The target, a winged helix DNA-binding domain-containing protein from Candidatus Lokiarchaeota: MTTKNSDIKEKMDKIGGIDKIIHSTGRLKIISLLYGIEEADFVFIRGQTGLTWGNLSVQATKLEESGYIKIEKKYKRKKPLTIASLTKEGRLAFEKYRKQMQDVLNQD

The starting nanobody, numbered sequentially along its chain rather than by an antibody scheme: QVQLQESGGGLVQPGGSLRLSCAASGSSFDSYLMGWYRQPPGKQREWVATIIFDFFLFYADSVKGRFAISRDNAKNTVYLQMNDLKPEDTAVYYCNAPSRGVQSWGQGTQVTVSS

In silico complex, binder last:
């Protein structure tokens, strides 16, 4: 038998400390991708996350404003590219978020 | 590099079910983000579902409640359980497992939903 009220309270306590910048469908997808590959252009990110261009732009900007990613505009072969890369702060924040969520999800 | 192989496609009647598999092989594989995409006839490839680690699951609105993504890390395999299939689900289904600095796509598996 599971202890329902005690388990629920413990899970809610852990969620109370969760990173609100990362805990968003769009931003979670972006930072998770960049954690694995470190940097990518927006075309690649959109294809891997399924976000619209507008939503990608808004969510990436919020991550940059929080210091979790760096957005750079570059040219390759005279074509403009928007490139996002994970910062050290973003990597550490995502690792903390992952551990917090894993603890919540792995409780009986 | 990483090789991906989709399987499990076929011909099925509306309302039926199929389970797709995407097995990874080749060099060491440790991608924690994997996804399913599909390309309907005459249309561009579209996103279907994403799994991050083994517990963040995301779906396109058109498949929510009918499709379920899962993975078995011991087998380096990701699955797409497709229920209540509709003619609109007819497409070539691709899996994708991006790795650091490299995109990986499989060859695809055909799903045809027709009476």
């Amino acid at each position: 038998m599971t202890t329902k009220n005690s388990d629920i309270k413990e899970k809610m306590d852990k969620i109370g400390g969760i990173d609100k910048i990362i805990h968003s469908t769009g931003r979670l997808k972006i930072i998770s991708l960049l954690y694995g590959i470190e940097e990518a252009d927006f075309v690649f990110i959109r294809g891997q996350t399924g976000l619209t261009w507008g939503n990608l732009s808004v969510q990436a900007t919020k991550l940059e404003e929080s210091g979790y990613i760096k957005i750079e505009k570059k040219y390759k072969r005279k074509k403009p590219l928007t490139i996002a890369s994970l910062t050290k702060e973003g990597r550490l924040a995502f690792e903390k978020y992952r551990k917090q969520m894993q603890d919540v999800l792995n409780q009986d | 590099q990483v090789q991906l192989q989709e399987s499990g496609g076929g011909l099925v009647q509306p309302g039926g079910s199929l389970r797709l598999s995407c097995a990874a092989s080749g060099s060491s594989f440790d991608s924690y983000l994997m996804g399913w995409y599909r390309q309907p006839p005459g249309k561009q490839r579209e996103w279907v579902a994403t799994i991050i680690f083994d517990f963040f699951l995301f779906y396109a609105d058109s498949v929510k409640g009918r499709f379920a993504i899962s993975r078995d890390n011991a087998k380096n395999t990701v699955y797409l359980q497709m229920n209540d299939l509709k003619p609109e689900d007819t497409a070539v289904y691709y899996c994708n497992a991006p790795s650091r600095g490299v995109q990986s796509w499989g060859q695809g598996t055909q799903v045809t939903v027709s009476s």

The site is mostly helical. It takes in the target's stretches from T25 to I37, F44 to T49 and F94 to L105, along with nearby loops and the N-terminal region, and it mixes hydrophobic side chains with polar and basic ones. Every structure and effect on binding described here comes from calculation, with no experiment behind it. The starting nanobody, our first working design, cannot be placed on the target with confidence.

The first step, F56->Q in CDR2, is computed to be unfavorable. It trades an aromatic ring for a polar amide, but neither version has a trustworthy pose, so no contact can account for the result. F56 stays.

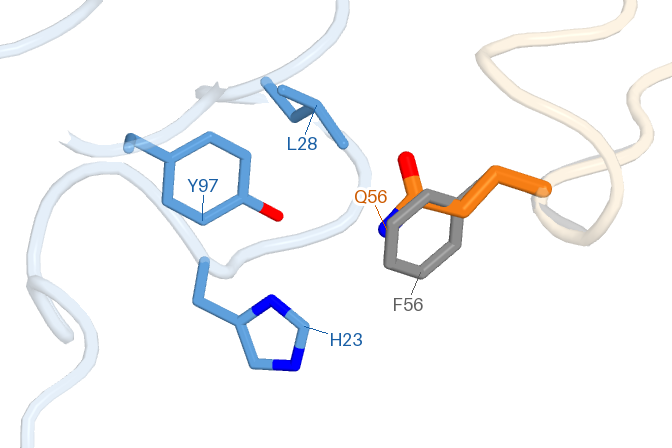
F56->Q near the target's H23, L28 and Y97, with the old binder laid onto the new pose; in close-ups the old side chain is gray, the new one orange and target residues blue. Only one of the repeated predictions is pictured each time, with dashes for its possible hydrogen bonds; the discussion ignores those that don't recur across predictions.

Next come F55->Q and F58->Q in CDR2 with R100->S in CDR3, a set the calculation disfavors. The pose remains uncertain, and the cost of removing two rings cannot be separated from that of removing a charge. None is kept.

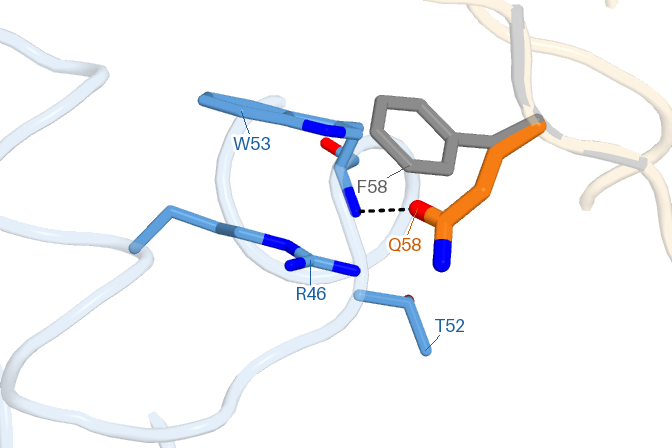
F58->Q near the target's R46, T52 and W53, with the old binder laid onto the new pose.

Pairing L33->W in CDR1 with F53->Q in CDR2 is predicted to be beneficial. A credible pose now appears, with the binder's W33 lying against the target's S32, L33, Q48 and T49, and its Q53 hydrogen-bonding to the target's R98. The broad indole plausibly bridges two helices, though either mutation could be responsible. Both enter the working design.

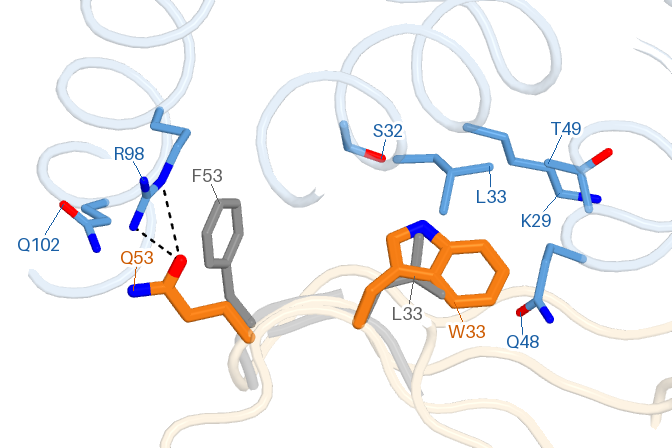
L33->W and F53->Q with the target's K29, S32, L33, Q48, T49, R98 and Q102.

Y32->N in CDR1, together with P98->Y and S99->A in CDR3, is computed to be strongly unfavorable. The binder's Y32 had rested against the target's S32, Y35, F94 and R98, and its P98 against the target's L33, F44 and Q48, while S99 only grazed the target's I37. The pose becomes unreliable, perhaps because two well-seated residues change size at once, and the set is dropped.

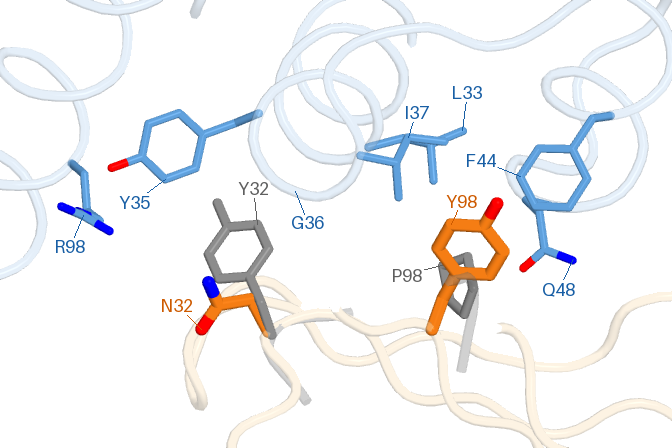
P98->Y and Y32->N with the target's L33, Y35, G36, F44, Q48 and R98.

On its own, P98->I is predicted to be neutral. Isoleucine exchanges proline's contacts for one with the target's G36, and the binder's G101 gains a backbone hydrogen bond to that same glycine, while W33 lets go of the target's T49. Gains and losses appear to cancel, and proline stays.

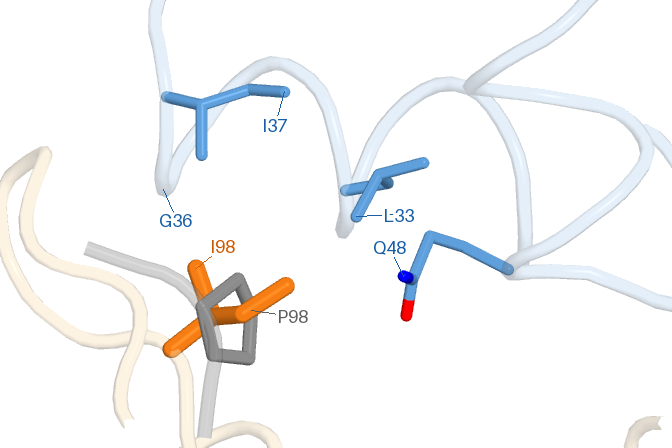
P98->I with the target's L33, G36, I37 and Q48, the old binder laid onto the new pose.

I52->V in CDR2 is strongly favored by the calculation. Valine hardly reaches the target's S32, which isoleucine lay against, and the binder's P98 loses the target's L33. However, the binder's F55 now meets the target's M101, and F56 meets the target's F94 and R98. Removing one methyl group may let the loop settle its rings onto that helix in this pose. V52 is carried forward.

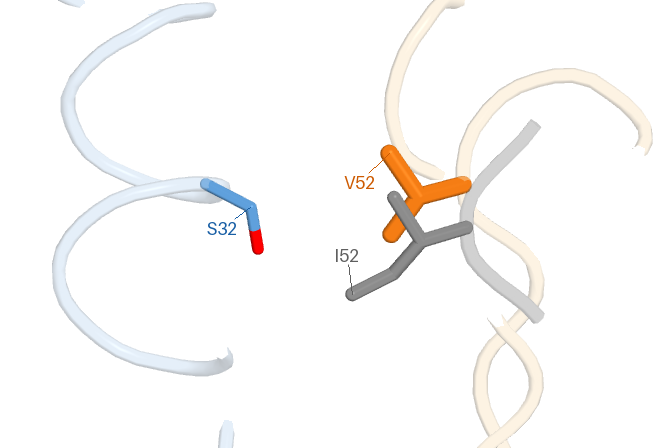
I52->V beside the target's S32.

The following step, F55->I in CDR2, is computed to be favorable. Phenylalanine touched the target's M101, Q102 and L105, whereas isoleucine touches its R98 and Q102. The compact, branched side chain may sit more easily against the helix, but the contacts offer no clear explanation. I55 joins the working design.

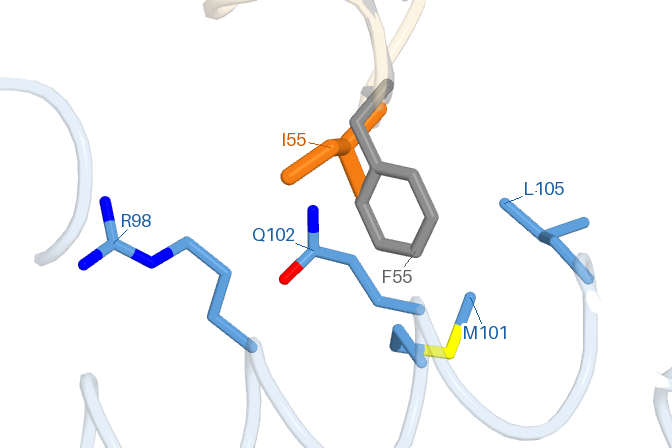
F55->I with the target's R98, M101, Q102 and L105.

Y32->H with Q53->L makes no appreciable difference to predicted binding. Tyrosine hydrogen-bonded to the backbone of the target's S32 and lay against its S32, Y35, G36 and F94; histidine just brushes G36. Leucine gives up glutamine's hydrogen bond to the target's R98 for nonpolar contact with its Y35, F94 and R98, and the binder's Q103 loses a hydrogen bond to the target's Q48. A gain at 53 could be masking a loss at 32. Neither is adopted.

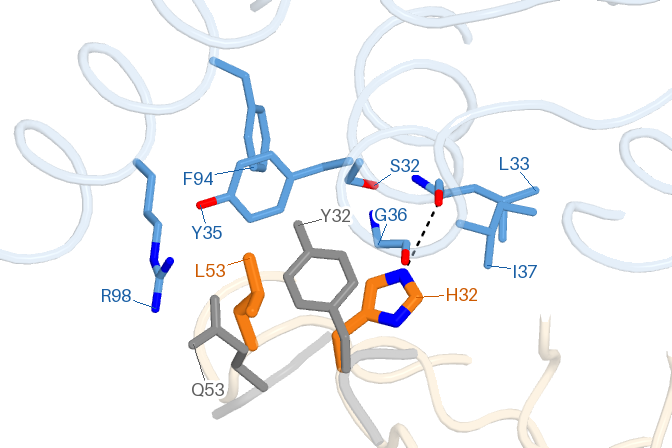
Y32->H and Q53->L with the target's S32, Y35, G36, F94 and R98.

V52->I and Q53->L, combined with Q103->V in CDR3, are predicted to be beneficial. The pose shifts. The restored I52 now lies against the target's L28 and K29, and L53 nestles among the target's F94, Y97, R98 and M101, a largely nonpolar patch that should suit leucine. V103 keeps contact with the target's F44 without glutamine's hydrogen bond to Q48.

Elsewhere, the binder's D30 forms a salt bridge with the target's R98, and Y32 and D54 gain hydrogen bonds involving backbone with the target's G36 and K4, respectively. W33 leaves the target's T49, and I55 leaves its R98 and Q102. All three mutations are kept and share the credit; the best size at 52 seems to depend on its surroundings.

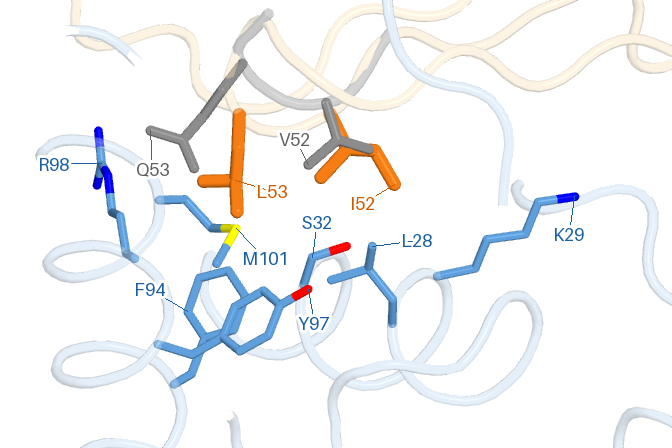
Q53->L and V52->I with the target's L28, K29, F94, Y97, R98 and M101, the old binder laid onto the new pose.

The calculation strongly disfavors L57->H in CDR2. Leucine lay along the target's T3 and K4 and made a backbone-to-backbone hydrogen bond with its T2; histidine holds no lasting contact. The binder's D54 also loses its hydrogen bond and salt bridge to the target's K4, and L53 loses the target's F94. Leucine, which stays, probably helps hold the target's N-terminus alongside the loop.

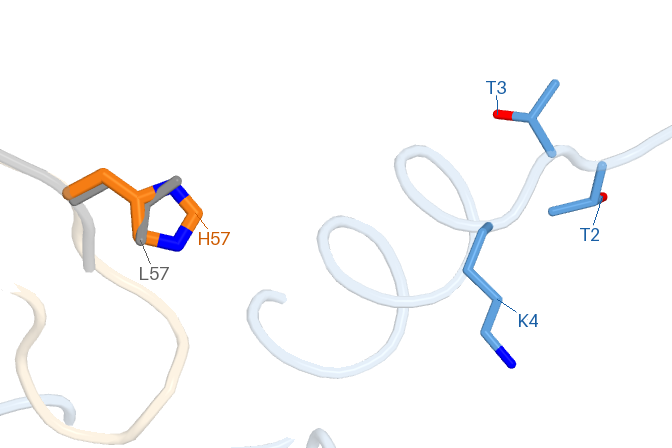
L57->H with the target's T2, T3 and K4.

W33->F, with R100->Y and G101->N in CDR3, is predicted to be deleterious. Phenylalanine keeps the target's K29 and L33 and reaches its Q48 and T49, but misses S32. The backbone hydrogen bond to the target's G36 passes from binder position 101 to 100, leaving N101 skimming the target's I37. The binder's Y32 moves from the target's S32 toward R98, and D30 loses its salt bridge. The rearrangement of CDR1 may be the cost, but no one mutation can be blamed, and all are discarded.

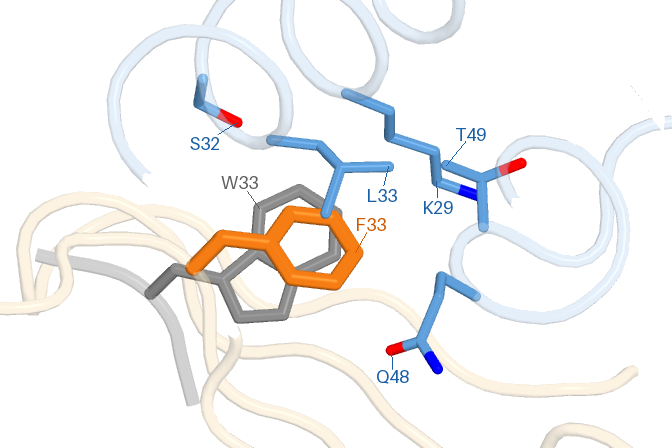
W33->F with the target's K29, S32, L33, Q48 and T49.

F58->R in CDR2 is computed to be highly unfavorable. The ring lay against the target's T25 and K29, while arginine meets its T49 in a shifted pose. The binder's T50 gains a hydrogen bond to the target's Q48, but D30 loses its salt bridge and Y32 its hold on the target's S32. A positive charge is probably a poor substitute for a ring beside a lysine, and F58 remains.

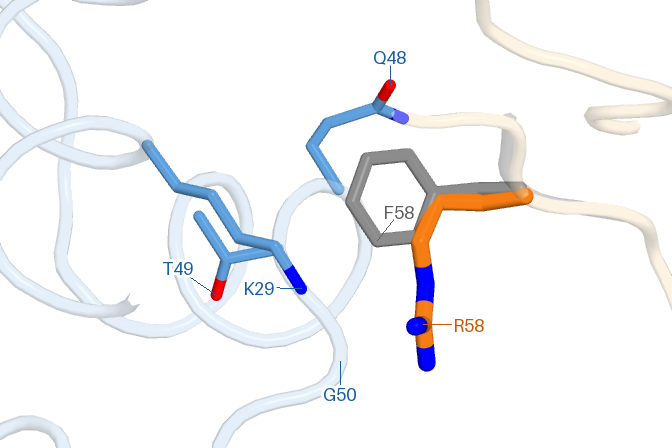
F58->R with the target's K29, Q48, T49 and G50, the old binder laid onto the new pose.

W33->R is predicted to be severely deleterious. Tryptophan covered the target's K29, S32 and L33, and with arginine the binder can no longer be placed reliably. The likely reasons are the loss of a broad nonpolar face and the arrival of a like charge near the target's K29. W33 is retained.

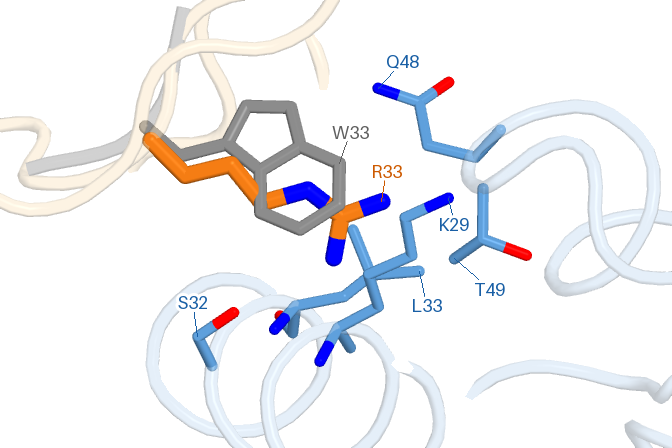
W33->R with the target's K29, S32, L33, Q48 and T49, the variant laid onto the earlier design's pose.

I55->L and L57->P, with V102->T in CDR3, are disfavored by the calculation. L55 keeps the target's M101 and L105 but loses isoleucine's contacts with its T3 and M12 and the backbone hydrogen bond with its K4. P57 makes no steady contact, the binder's D54 releases the target's K4, and F56 releases its M1. Position 102 grazes the target's I37 either way. Proline, lacking a backbone NH, is a plausible culprit, though it is not isolated. The working design is unchanged.

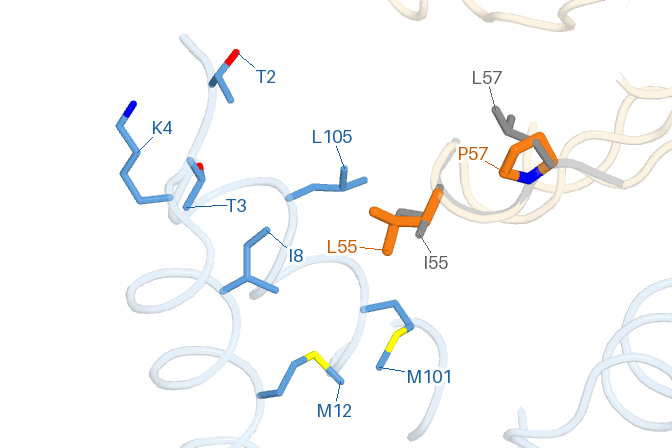
I55->L and L57->P with the target's T2, T3, K4, M12, M101 and L105.

P98->R is computed to be very unfavorable. The binder's proline sat against the target's L33, and arginine leaves no dependable pose. Since isoleucine was tolerated earlier, the trouble is probably length or charge on a hydrophobic spot, more than a strict need for proline. The mutation is dropped.

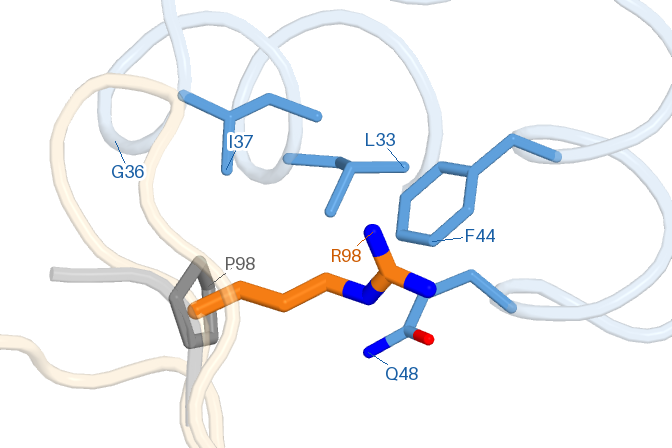
P98->R with the target's L33, G36, I37, F44 and Q48, the variant laid onto the earlier design's pose.

The calculation comes out heavily against Y32->M. Tyrosine hydrogen-bonded to the backbone of the target's S32 and G36 and touched its Y35 and F94; methionine merely contacts Y35 and R98. Hydrogen bonds from the binder's N96 to the target's Q48 and from its G101 to the target's G36 also vanish. Y32 stays: in this pose its ring and hydrogen bonding seem to steady the neighboring contacts, although histidine, alongside another mutation, carried no net cost earlier.

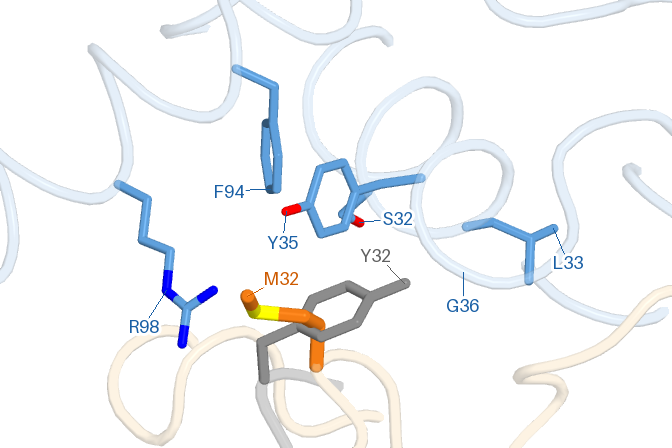
Y32->M with the target's S32, L33, Y35, G36, F94 and R98.

L53->F, L57->D and G101->A together are predicted to be strongly deleterious. F53 keeps the target's F94 and R98 but misses its Y97 and M101. D57 trades leucine's contacts for a hydrogen bond involving backbone with the target's N5, and A101 loses the bond to the target's G36. The binder's I52 slips off the target's L28 and K29, and a new salt bridge from its R100 to the target's E38 comes with the loss of D30's. Any of the three could be at fault, and none is kept.

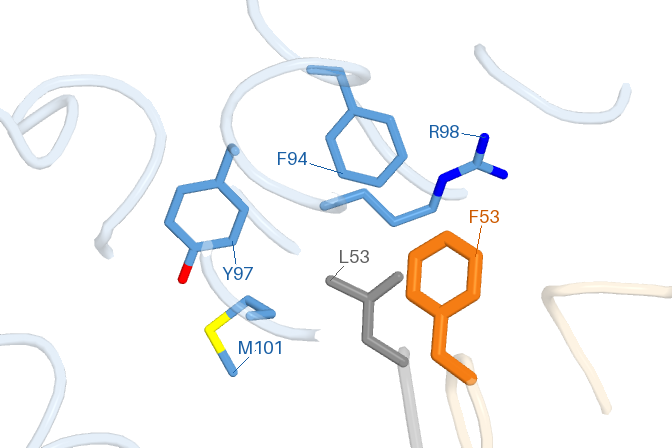
L53->F with the target's F94, Y97, R98 and M101.

I52->L is computed to be about neutral. Leucine still touches the target's L28 but exchanges its K29 for S32, while the binder's Y32 gains contact with the target's R98 and D54 with its L105. Either aliphatic shape appears to fit, and I52 stays.

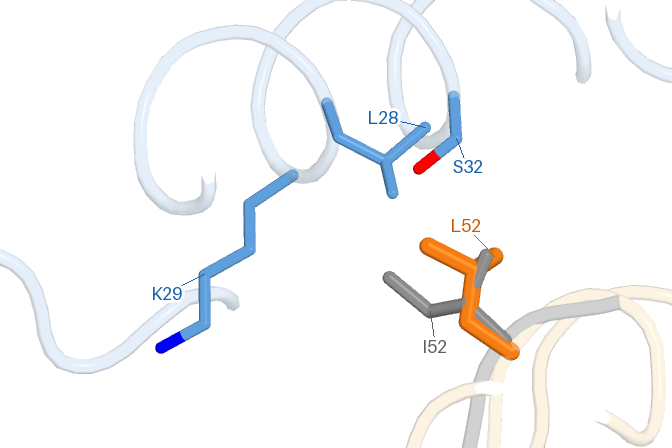
I52->L with the target's L28, K29 and S32.

The best design overall is the one reached with V52->I, Q53->L and Q103->V. It differs from the start by L33->W, F53->L, F55->I and Q103->V, has a confidently modelled interface and is predicted to bind far better: QVQLQESGGGLVQPGGSLRLSCAASGSSFDSYWMGWYRQPPGKQREWVATIILDIFLFYADSVKGRFAISRDNAKNTVYLQMNDLKPEDTAVYYCNAPSRGVVSWGQGTQVTVSS

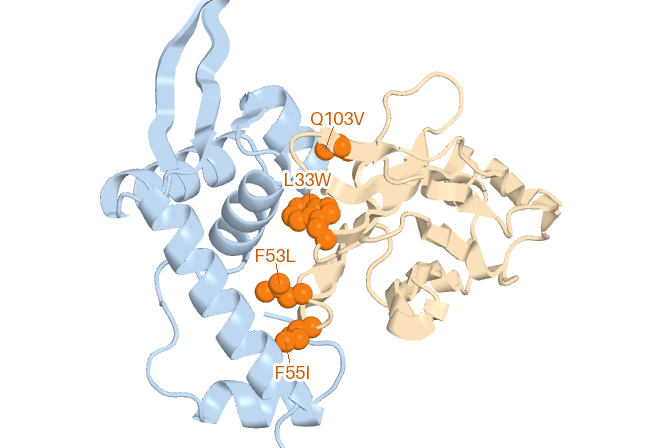
The whole final complex, with the target pale blue, the binder pale orange and side chains that differ from the start as orange spheres.

Against this target, the predictions favor a largely hydrophobic CDR2. That means an aliphatic residue at 52 beside the target's L28, leucine at 53 against its F94, Y97 and M101, and isoleucine at 55 reaching its M12, M101 and L105. The binder's F56 lies among the target's M12, H23, L28 and Y97, and its F58 against the target's T25 and K29. The binder's D54, I55 and L57 hold the target's N-terminus through backbone hydrogen bonds and a salt bridge to K4.

In CDR1 they favor Y32, bonded to the target's backbone, and W33, spread over the target's K29, S32 and L33, with the binder's D30 opposite the target's R98. CDR3 does well with a modest nonpolar residue at 98, with G101 against the target's G36 and V103 against its F44. The binder's N96 and framework Y37 hydrogen-bond to the target's Q48, and framework W47 covers the target's K29, T49 and G50, though these three were never varied. The calculations argue against arginine at binder positions 33, 58 and 98, methionine at 32, and replacing L57, since every variant that did so loosened the modelled hold on the target's N-terminus.